Scientist: A phenylalanine set among loop prolines marks this site on Clostridioides difficile FabZ, the 3-hydroxyacyl-[acyl-carrier-protein] dehydratase.

The target sequence is: MLNIDEIKKLIPHRYPFLLVDKITELEVGKRAVGIKNVTVNEPFFQGHFPEYPLMPGVLIVEALAQVCGVAMMSVEENKGKLGVFAGIDKVRIKREVRPGDTLTMEVEMTTLRKNIAKADAKAYVGEELVCKGELMFALVEK

The starting 64-residue minibinder is: SNGLEITPEEAREIVEMVREYAKREGKEFEVVKIRLGNYLLIFPIVYDPEEDTQKIYRPVRKLN

Modelled complex:
Amino acid sequence: MLNIDEIKKLIPHRYPFLLVDKITELEVGKRAVGIKNVTVNEPFFQGHFPEYPLMPGVLIVEALAQVCGVAMMSVEENKGKLGVFAGIDKVRIKREVRPGDTLTMEVEMTTLRKNIAKADAKAYVGEELVCKGELMFALVEK
Amino acid sequence: SNGLEITPEEAREIVEMVREYAKREGKEFEVVKIRLGNYLLIFPIVYDPEEDTQKIYRPVRKLN
């Protein structure tokens, strides 16, 4: 369980880039579940779209990456390393996300090879799957 | 922060690298731009028409 103050100690993202309000489940280095409340006042709704507020799918992906970053940066062995988010592959966007929705974001580490880490990522609104894909990170020494 | 601010030229170079990768793989390239405060987030995207999936790369951030 991590509140926003604890999240900010693990990842460098700040307003308006920080897209995770809370971590509700954490298995260090293995799995995390995070929450983002999507409100009418999100800065990305200014241009997307004035007549129809719709959370960009690319920002749902960014939020998933931040949840994974928390899981990775909570590992003691990763102290002194940087987890560089490279991208998300095999992405499918299944449902619109609009003001009033709460994203539940699940990530689970699946692969560790040399300097590459991968995780399965899924975002939900209630029980509806809205986004899934495979996150990819490079682990580099400072 | 791990998020480095980059120049417009550096942003173009990163986007061009992804575009060249897509061309080599025979896949489709696009860019999505999202305004977020004083920044513009630029997402390079490679679409695989055979799998009907997207690869969305780490966004680059530049100051507007």

How do they meet?

Colleague: That residue is target Phe17, which the binder covers with Leu36, Tyr39, Leu41 and Arg61. Binder Ile34 and Phe43 rest on the target's helical Val58 and Leu59, while the binder's third strand pairs with the target backbone along Ile88 to Arg92. All structures and binding outcomes here are computed, not measured. Each round is compared with the reference, the best design so far.

Scientist: What's your verdict on L36W/G37A: a help, a hindrance, or neither?

Colleague: A predicted hindrance. In the binder's first strand, Leu36 contacts target Pro16, Phe17, Pro43 and Phe44. Tryptophan adds Leu19, Leu59 and a hydrogen bond to the Pro16 backbone, and binder Ala37 settles against that proline. However, binder Ile34 loses target Leu59, and binder Leu41 loses Phe17, so the added bulk may displace its neighbours.

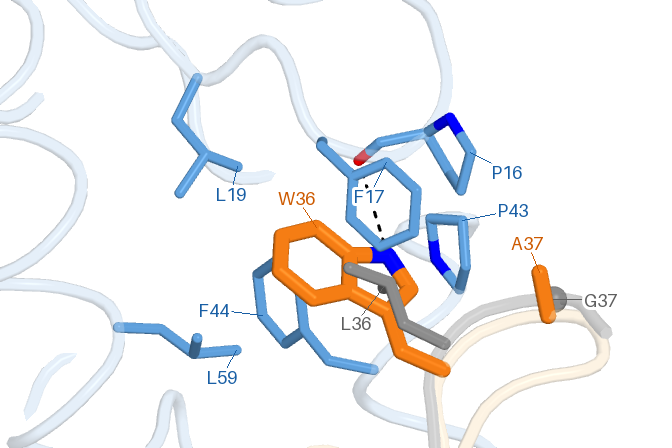
L36W/G37A beside target Pro16, Phe17, Phe44 and Leu59, with old side chains gray, new ones orange and target residues blue. Throughout, dashed lines are the polar contacts of just the one model drawn; only those that persist from model to model count as bonds in the text.

Scientist: Briefly: T53E/K55Y and binding?

Colleague: Greatly impairs it, in the prediction. On the binder's third strand, Thr53 lies against target Lys90 and Arg92, and Lys55 against target Asp89. The variant has no reliable placement. Losing a positive charge beside Asp89 could matter, but neither mutation is tested alone.

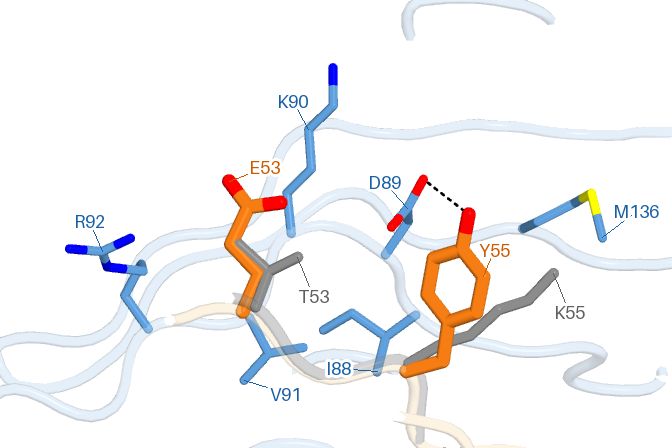
T53E/K55Y with target Asp89, Lys90 and Arg92.

Scientist: Is binding impaired by V32A/E51Y/T53V?

Colleague: Yes, predicted binding is severely impaired. Binder Val32 normally covers target Val58, while binder Glu51 makes a backbone hydrogen bond to target Arg92, which Thr53 also touches. Alanine would offer less hydrophobic cover, but the variant's position is too uncertain to show what goes missing.

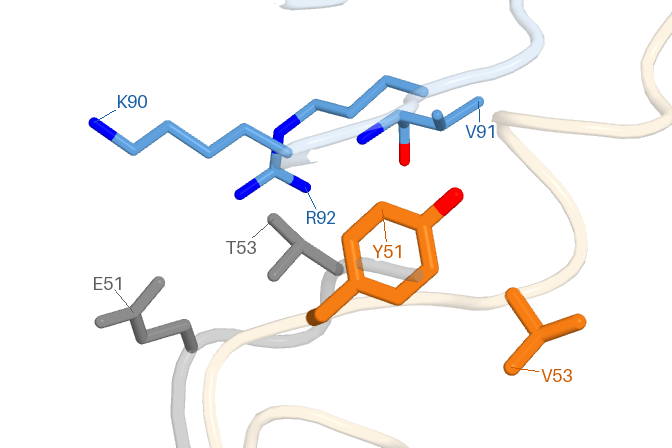
E51Y/T53V laid onto the earlier design's pose, near target Lys90, Val91 and Arg92.

Scientist: Does P8E/K62P show enhanced affinity over the reference?

Colleague: Yes, predicted affinity is enhanced, and this becomes the reference. Binder position 8 is in the first helix and 62 in the fourth strand. Neither touches the target consistently before or after, so the contacts don't explain the gain.

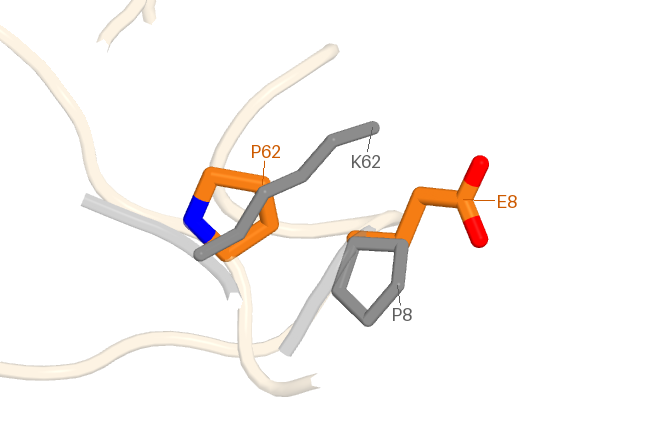
P8E/K62P, with no target residue close enough to draw.

Scientist: Claim: F43R/E51V makes a better binder than the reference. Agree or disagree?

Colleague: Disagree; it's predicted to bind far worse, with no dependable bound arrangement. Phe43, in the binder's second strand, sits on target Val58 and Leu59, where burying a charged arginine would probably be costly. The mutation at binder Glu51, beside target Arg92, may contribute too.

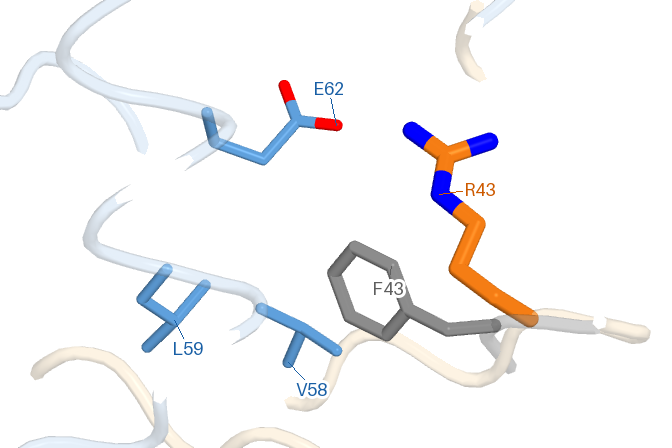
F43R laid onto the earlier design's pose, near target Val58, Leu59 and Glu62.

Scientist: Does I45L/K55S strengthen the binder's hold?

Colleague: No, modelled binding gets weaker. Binder position 45 only grazes target Val58 either way. Binder Ser55 hydrogen-bonds to target Asp89 where lysine rested against it, and binder Pro59 gains target Phe85. Perhaps these gains don't repay losing a long, positive side chain beside an acid.

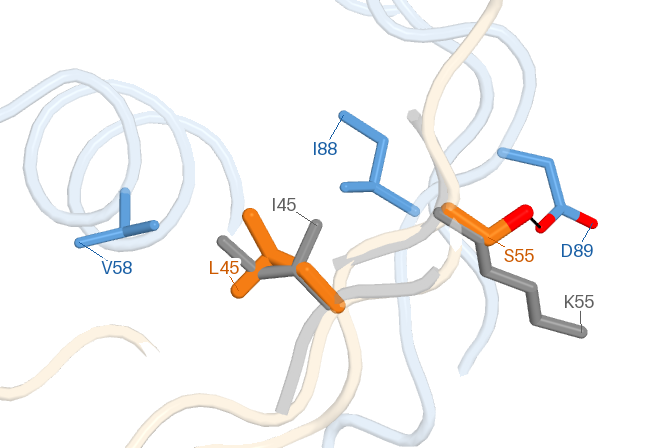
I45L/K55S with target Val58, Ile88 and Asp89.

Scientist: Is Y47D/D52Q/Q54M a help, a hindrance, or neither?

Colleague: A large hindrance, as computed. In the reference, binder Tyr47 has no lasting target contact, Asp52 brushes target Arg92, and Gln54 pairs backbone to backbone with target Lys90 and Val91. The variant can't be placed with confidence, and those contacts single out no culprit.

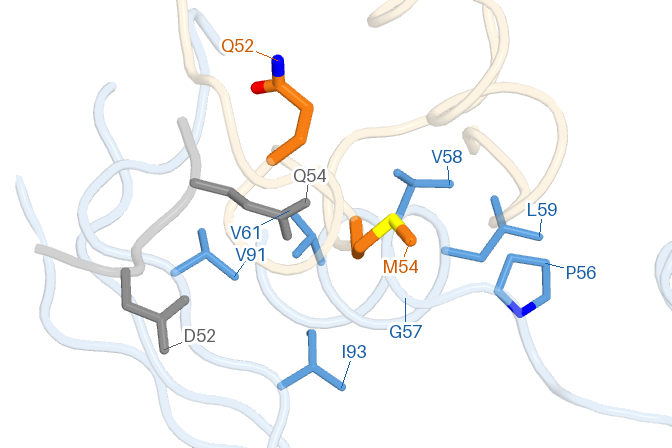
D52Q/Q54M laid onto the earlier design's pose, with target Val58, Val61, Val91 and Ile93.

Scientist: In brief, what does R35K/F43S/Q54Y do to binding?

Colleague: Impairs it, the model says. Binder position 35 still skims target Pro43 and Phe44, and Tyr54 keeps the strand pairing. Binder Ser43 retains target Val58 but loses Leu59, as does binder Ile34, and binder Arg58 loses its backbone bond to target Ala86. Serine may be too small and polar for this hydrophobic patch.

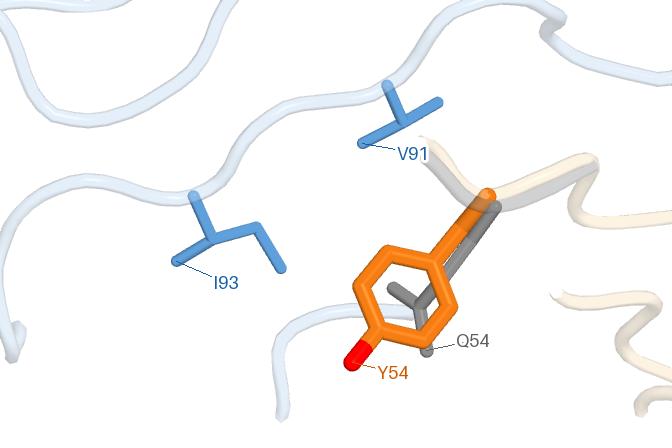
Q54Y with target Val91 and Ile93.

Scientist: Does G37V/Y39D/F43Y impair binding?

Colleague: Yes, heavily, by prediction, and no trustworthy complex emerges. In the reference, binder Gly37 lightly touches target Pro43, Tyr39 meets target Pro16, and Phe43 covers target Val58 and Leu59. Valine might strain the glycine's loop, and aspartate brings charge to a nonpolar surface, but the causes can't be separated.

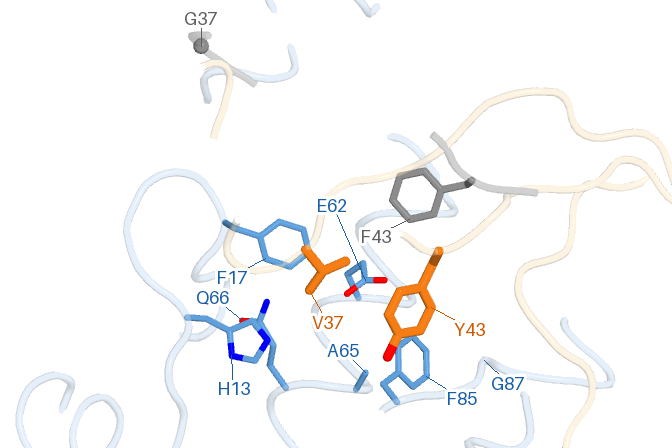
G37V/F43Y laid onto the earlier design's pose, with target His13, Phe17, Glu62 and Phe85.

Scientist: Is affinity enhanced over the reference by S1I/T53Y/Q54L?

Colleague: No, computed affinity is diminished. Binder position 1 still has no steady partner, Tyr53 lies on target Lys90 and Arg92 as threonine did, and binder Leu54 keeps the backbone pairing. The unchanged contacts leave the loss unexplained.

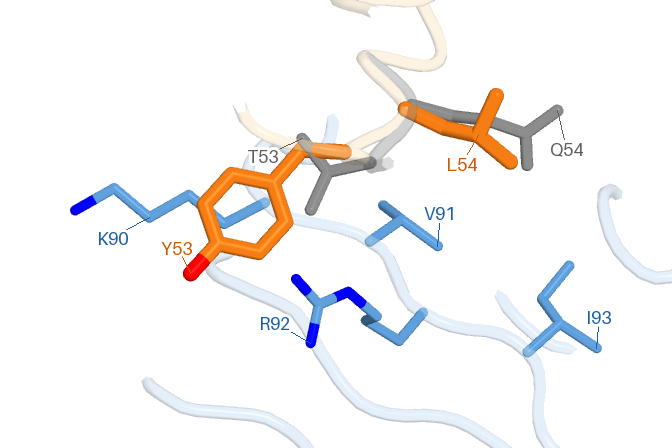
T53Y/Q54L with target Lys90, Val91, Arg92 and Ile93.

Scientist: Suppose I claim Q54R/I56T beats the reference. Do you agree?

Colleague: I disagree; it's expected to bind far worse. Both binder positions pair with the target strand, and Ile56 also sets its side chain against target Val58 and Val91. Smaller, polar threonine may weaken that packing, though the variant's placement is unresolved and the arginine could share the blame.

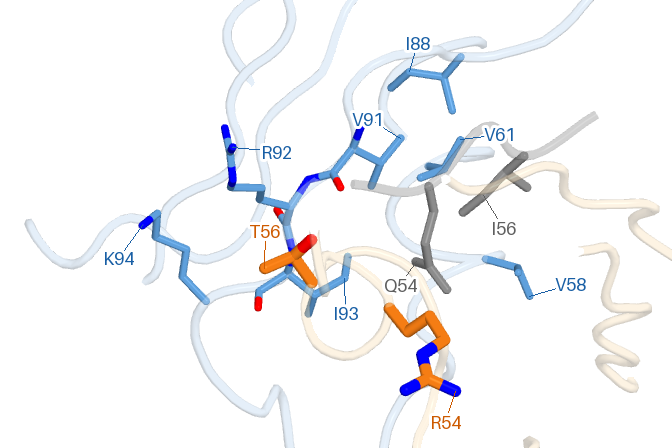
Q54R/I56T laid onto the earlier design's pose, with target Val58, Ile88, Val91 and Ile93.

Scientist: Does F43Y/Y57H tighten the grip on the target?

Colleague: No, predicted binding gets much weaker, with no convincing fit. Tyrosine adds a hydroxyl where binder Phe43 meets the nonpolar target Val58 and Leu59. Binder Tyr57, in a loop, only skims target Ala86 and Gly87, so any harm from histidine may be indirect.

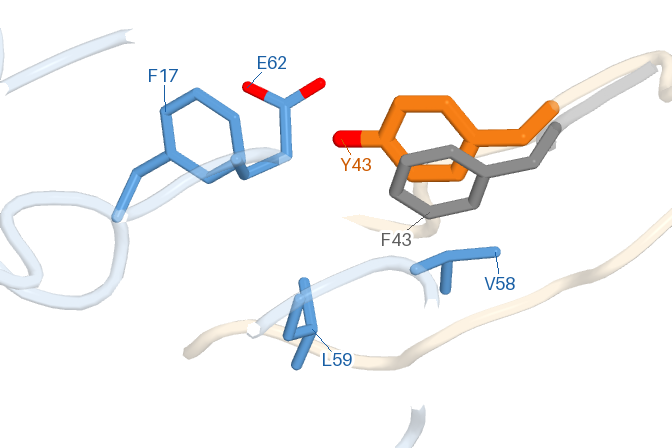
F43Y laid onto the earlier design's pose, with target Phe17, Val58, Leu59 and Glu62.

Scientist: Your verdict on F43Y/Q54E/Y57F: help, hindrance, or neither?

Colleague: Neither, really, in the prediction, so the reference stays. Binder Tyr43 keeps target Val58 but loses Leu59, while positions 54 and 57 keep their contacts. Binder Lys55 gains a salt bridge to target Asp89, and binder Arg58 and Pro59 gain packing on target Ala86 and Phe85 respectively, perhaps compensating. Tyrosine at 43 is evidently tolerable in some company.

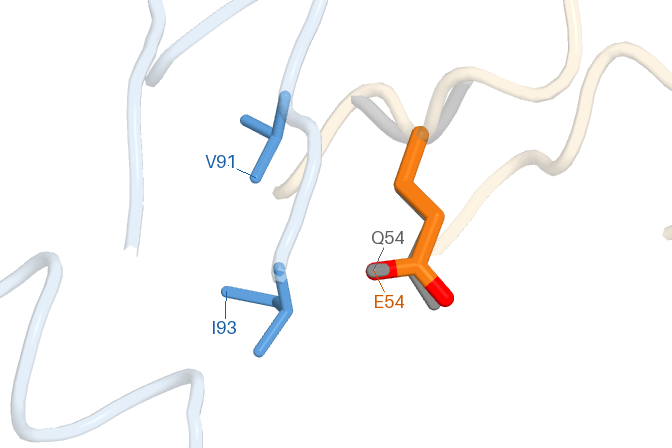
Q54E with target Val91 and Ile93.

Scientist: Briefly: R24K/Q54M/P59V and binding?

Colleague: Improves it, as modelled, and all three mutations carry forward. Binder Met54 keeps glutamine's backbone pairing and adds packing on target Val91 and Ile93, which suit a flexible, nonpolar chain. Binder helix position 24 has no steady contact either way, and Val59 drops proline's faint touch on target Glu62.

Elsewhere, binder Arg58 gains a salt bridge to that glutamate, Leu4 reaches target Val84, and Leu36 reaches target Leu59, while binder Leu36 and Tyr39 leave target Pro16. Methionine is a plausible contributor, but it isn't isolated, and it also appears in the much poorer Y47D/D52Q/Q54M.

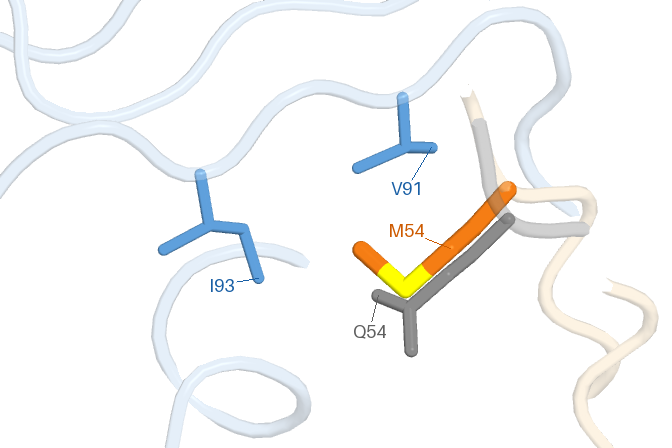
Q54M with target Val91 and Ile93.

Scientist: Is binding impaired by L36F/L41Y?

Colleague: Yes, sharply, according to the model. Binder Phe36 keeps target Phe17 and Leu59 and gains Pro16, but gives up leucine's contacts with target Pro43 and Phe44. Second-strand position 41 still meets target Phe17. As with tryptophan, a ring at 36 may fit less well than a branched chain.

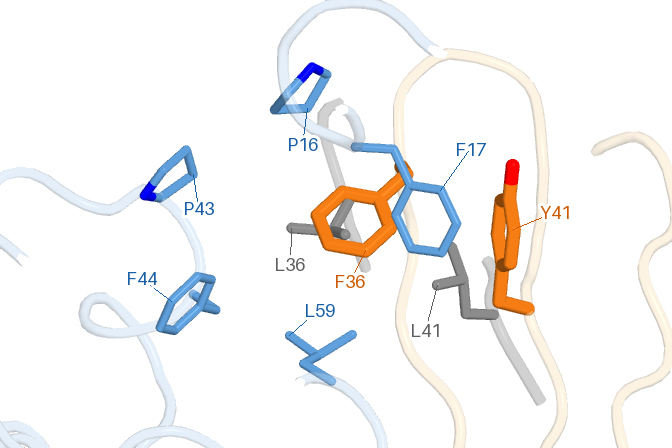
L36F/L41Y with target Pro16, Phe17, Pro43, Phe44 and Leu59.

Scientist: Does L36E/L41F show higher affinity than the reference?

Colleague: No, predicted affinity is greatly diminished. Binder Glu36 touches target Pro16 and Phe17, abandoning Pro43, Phe44 and Leu59, while binder Phe41 stays on Phe17. A carboxylate probably suits this oily patch poorly, although both this round and the previous one also put a ring at 41.

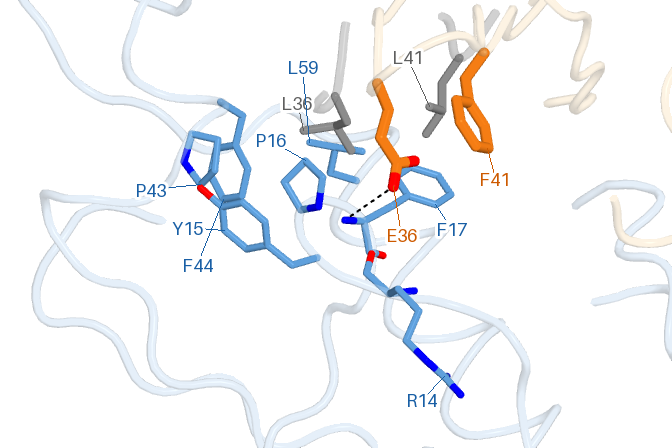
L36E/L41F with target Pro16, Phe17, Pro43, Phe44 and Leu59.

Scientist: Claim: I6E/E30R binds better than the reference. Agree or disagree?

Colleague: Agree, it's predicted to bind better and becomes the reference. Neither binder position, 6 in a loop or 30 in the first strand, holds a target contact before or after. Binder Leu4 moves from target Val84 to Pro12 and His13, and binder Ile34 loses target Leu59. The benefit may be indirect; its cause is unclear.

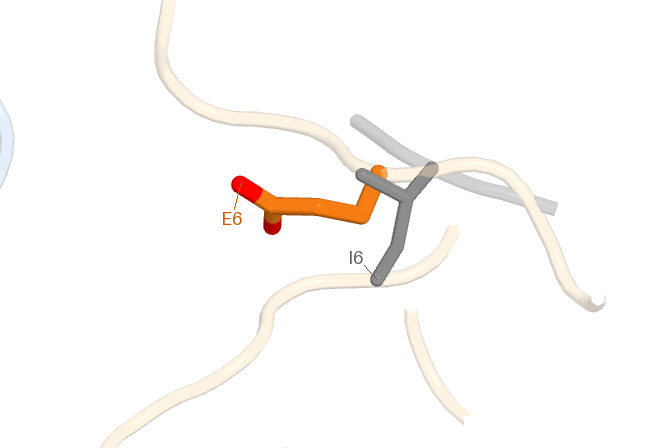
I6E, with no target residue close enough to draw.

Scientist: Does K33L/D52Q strengthen the hold?

Colleague: No, predicted binding stays roughly where it was, and the reference stands. Binder position 33, in the first strand, still has no regular partner, and 52 remains at the fringe of target Val91 and Arg92. Binder Met54 loses target Ile93, which suggests that this contact alone isn't decisive.

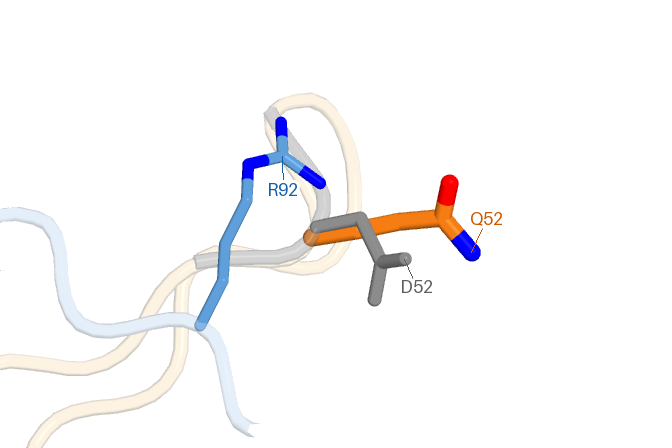
D52Q with target Arg92.

Scientist: Which design comes out best overall?

Colleague: The one carrying I6E/P8E/R24K/E30R/Q54M/P59V/K62P. It's predicted to bind far better than the start, with a confidently modelled interface.

Its sequence is: SNGLEETEEEAREIVEMVREYAKKEGKEFRVVKIRLGNYLLIFPIVYDPEEDTMKIYRVVRPLN

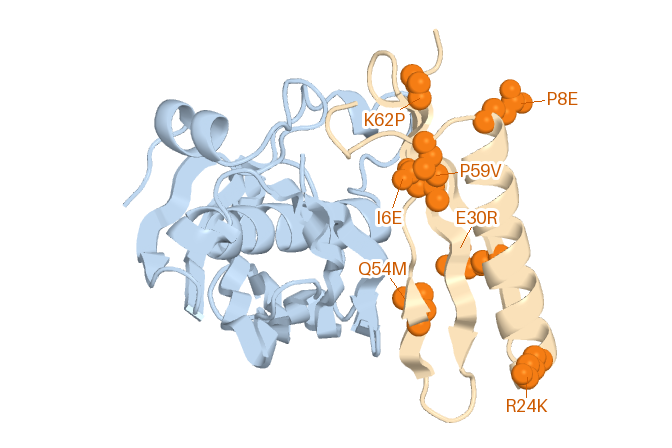
The whole final complex, with the target pale blue, the binder pale orange and side chains that differ from the start as orange spheres.

Scientist: So what does this target want from a binder?

Colleague: The predictions favor hydrophobic cover beside a paired strand. That means leucine at binder positions 36 and 41 around target Phe17, with Leu36 also reaching target Pro43, Phe44 and Leu59. Binder Val32, Phe43 and Ile56 supply nonpolar side chains around target Val58.

Along the strand, they favor backbone pairing through binder positions 54 and 56, with methionine at 54 against target Val91 and threonine retained at 53. Positive side chains face the acids: binder Lys55 by target Asp89, and binder Arg58 by target Glu62.

They disfavor combinations that put rings at binder positions 36 and 41, charge at 36 or 43, or small polar residues at 43, 55 or 56. Mutations always come in groups here, so each preference is an inference. Positions away from the interface deserve attention too, since two of the improving rounds change only those.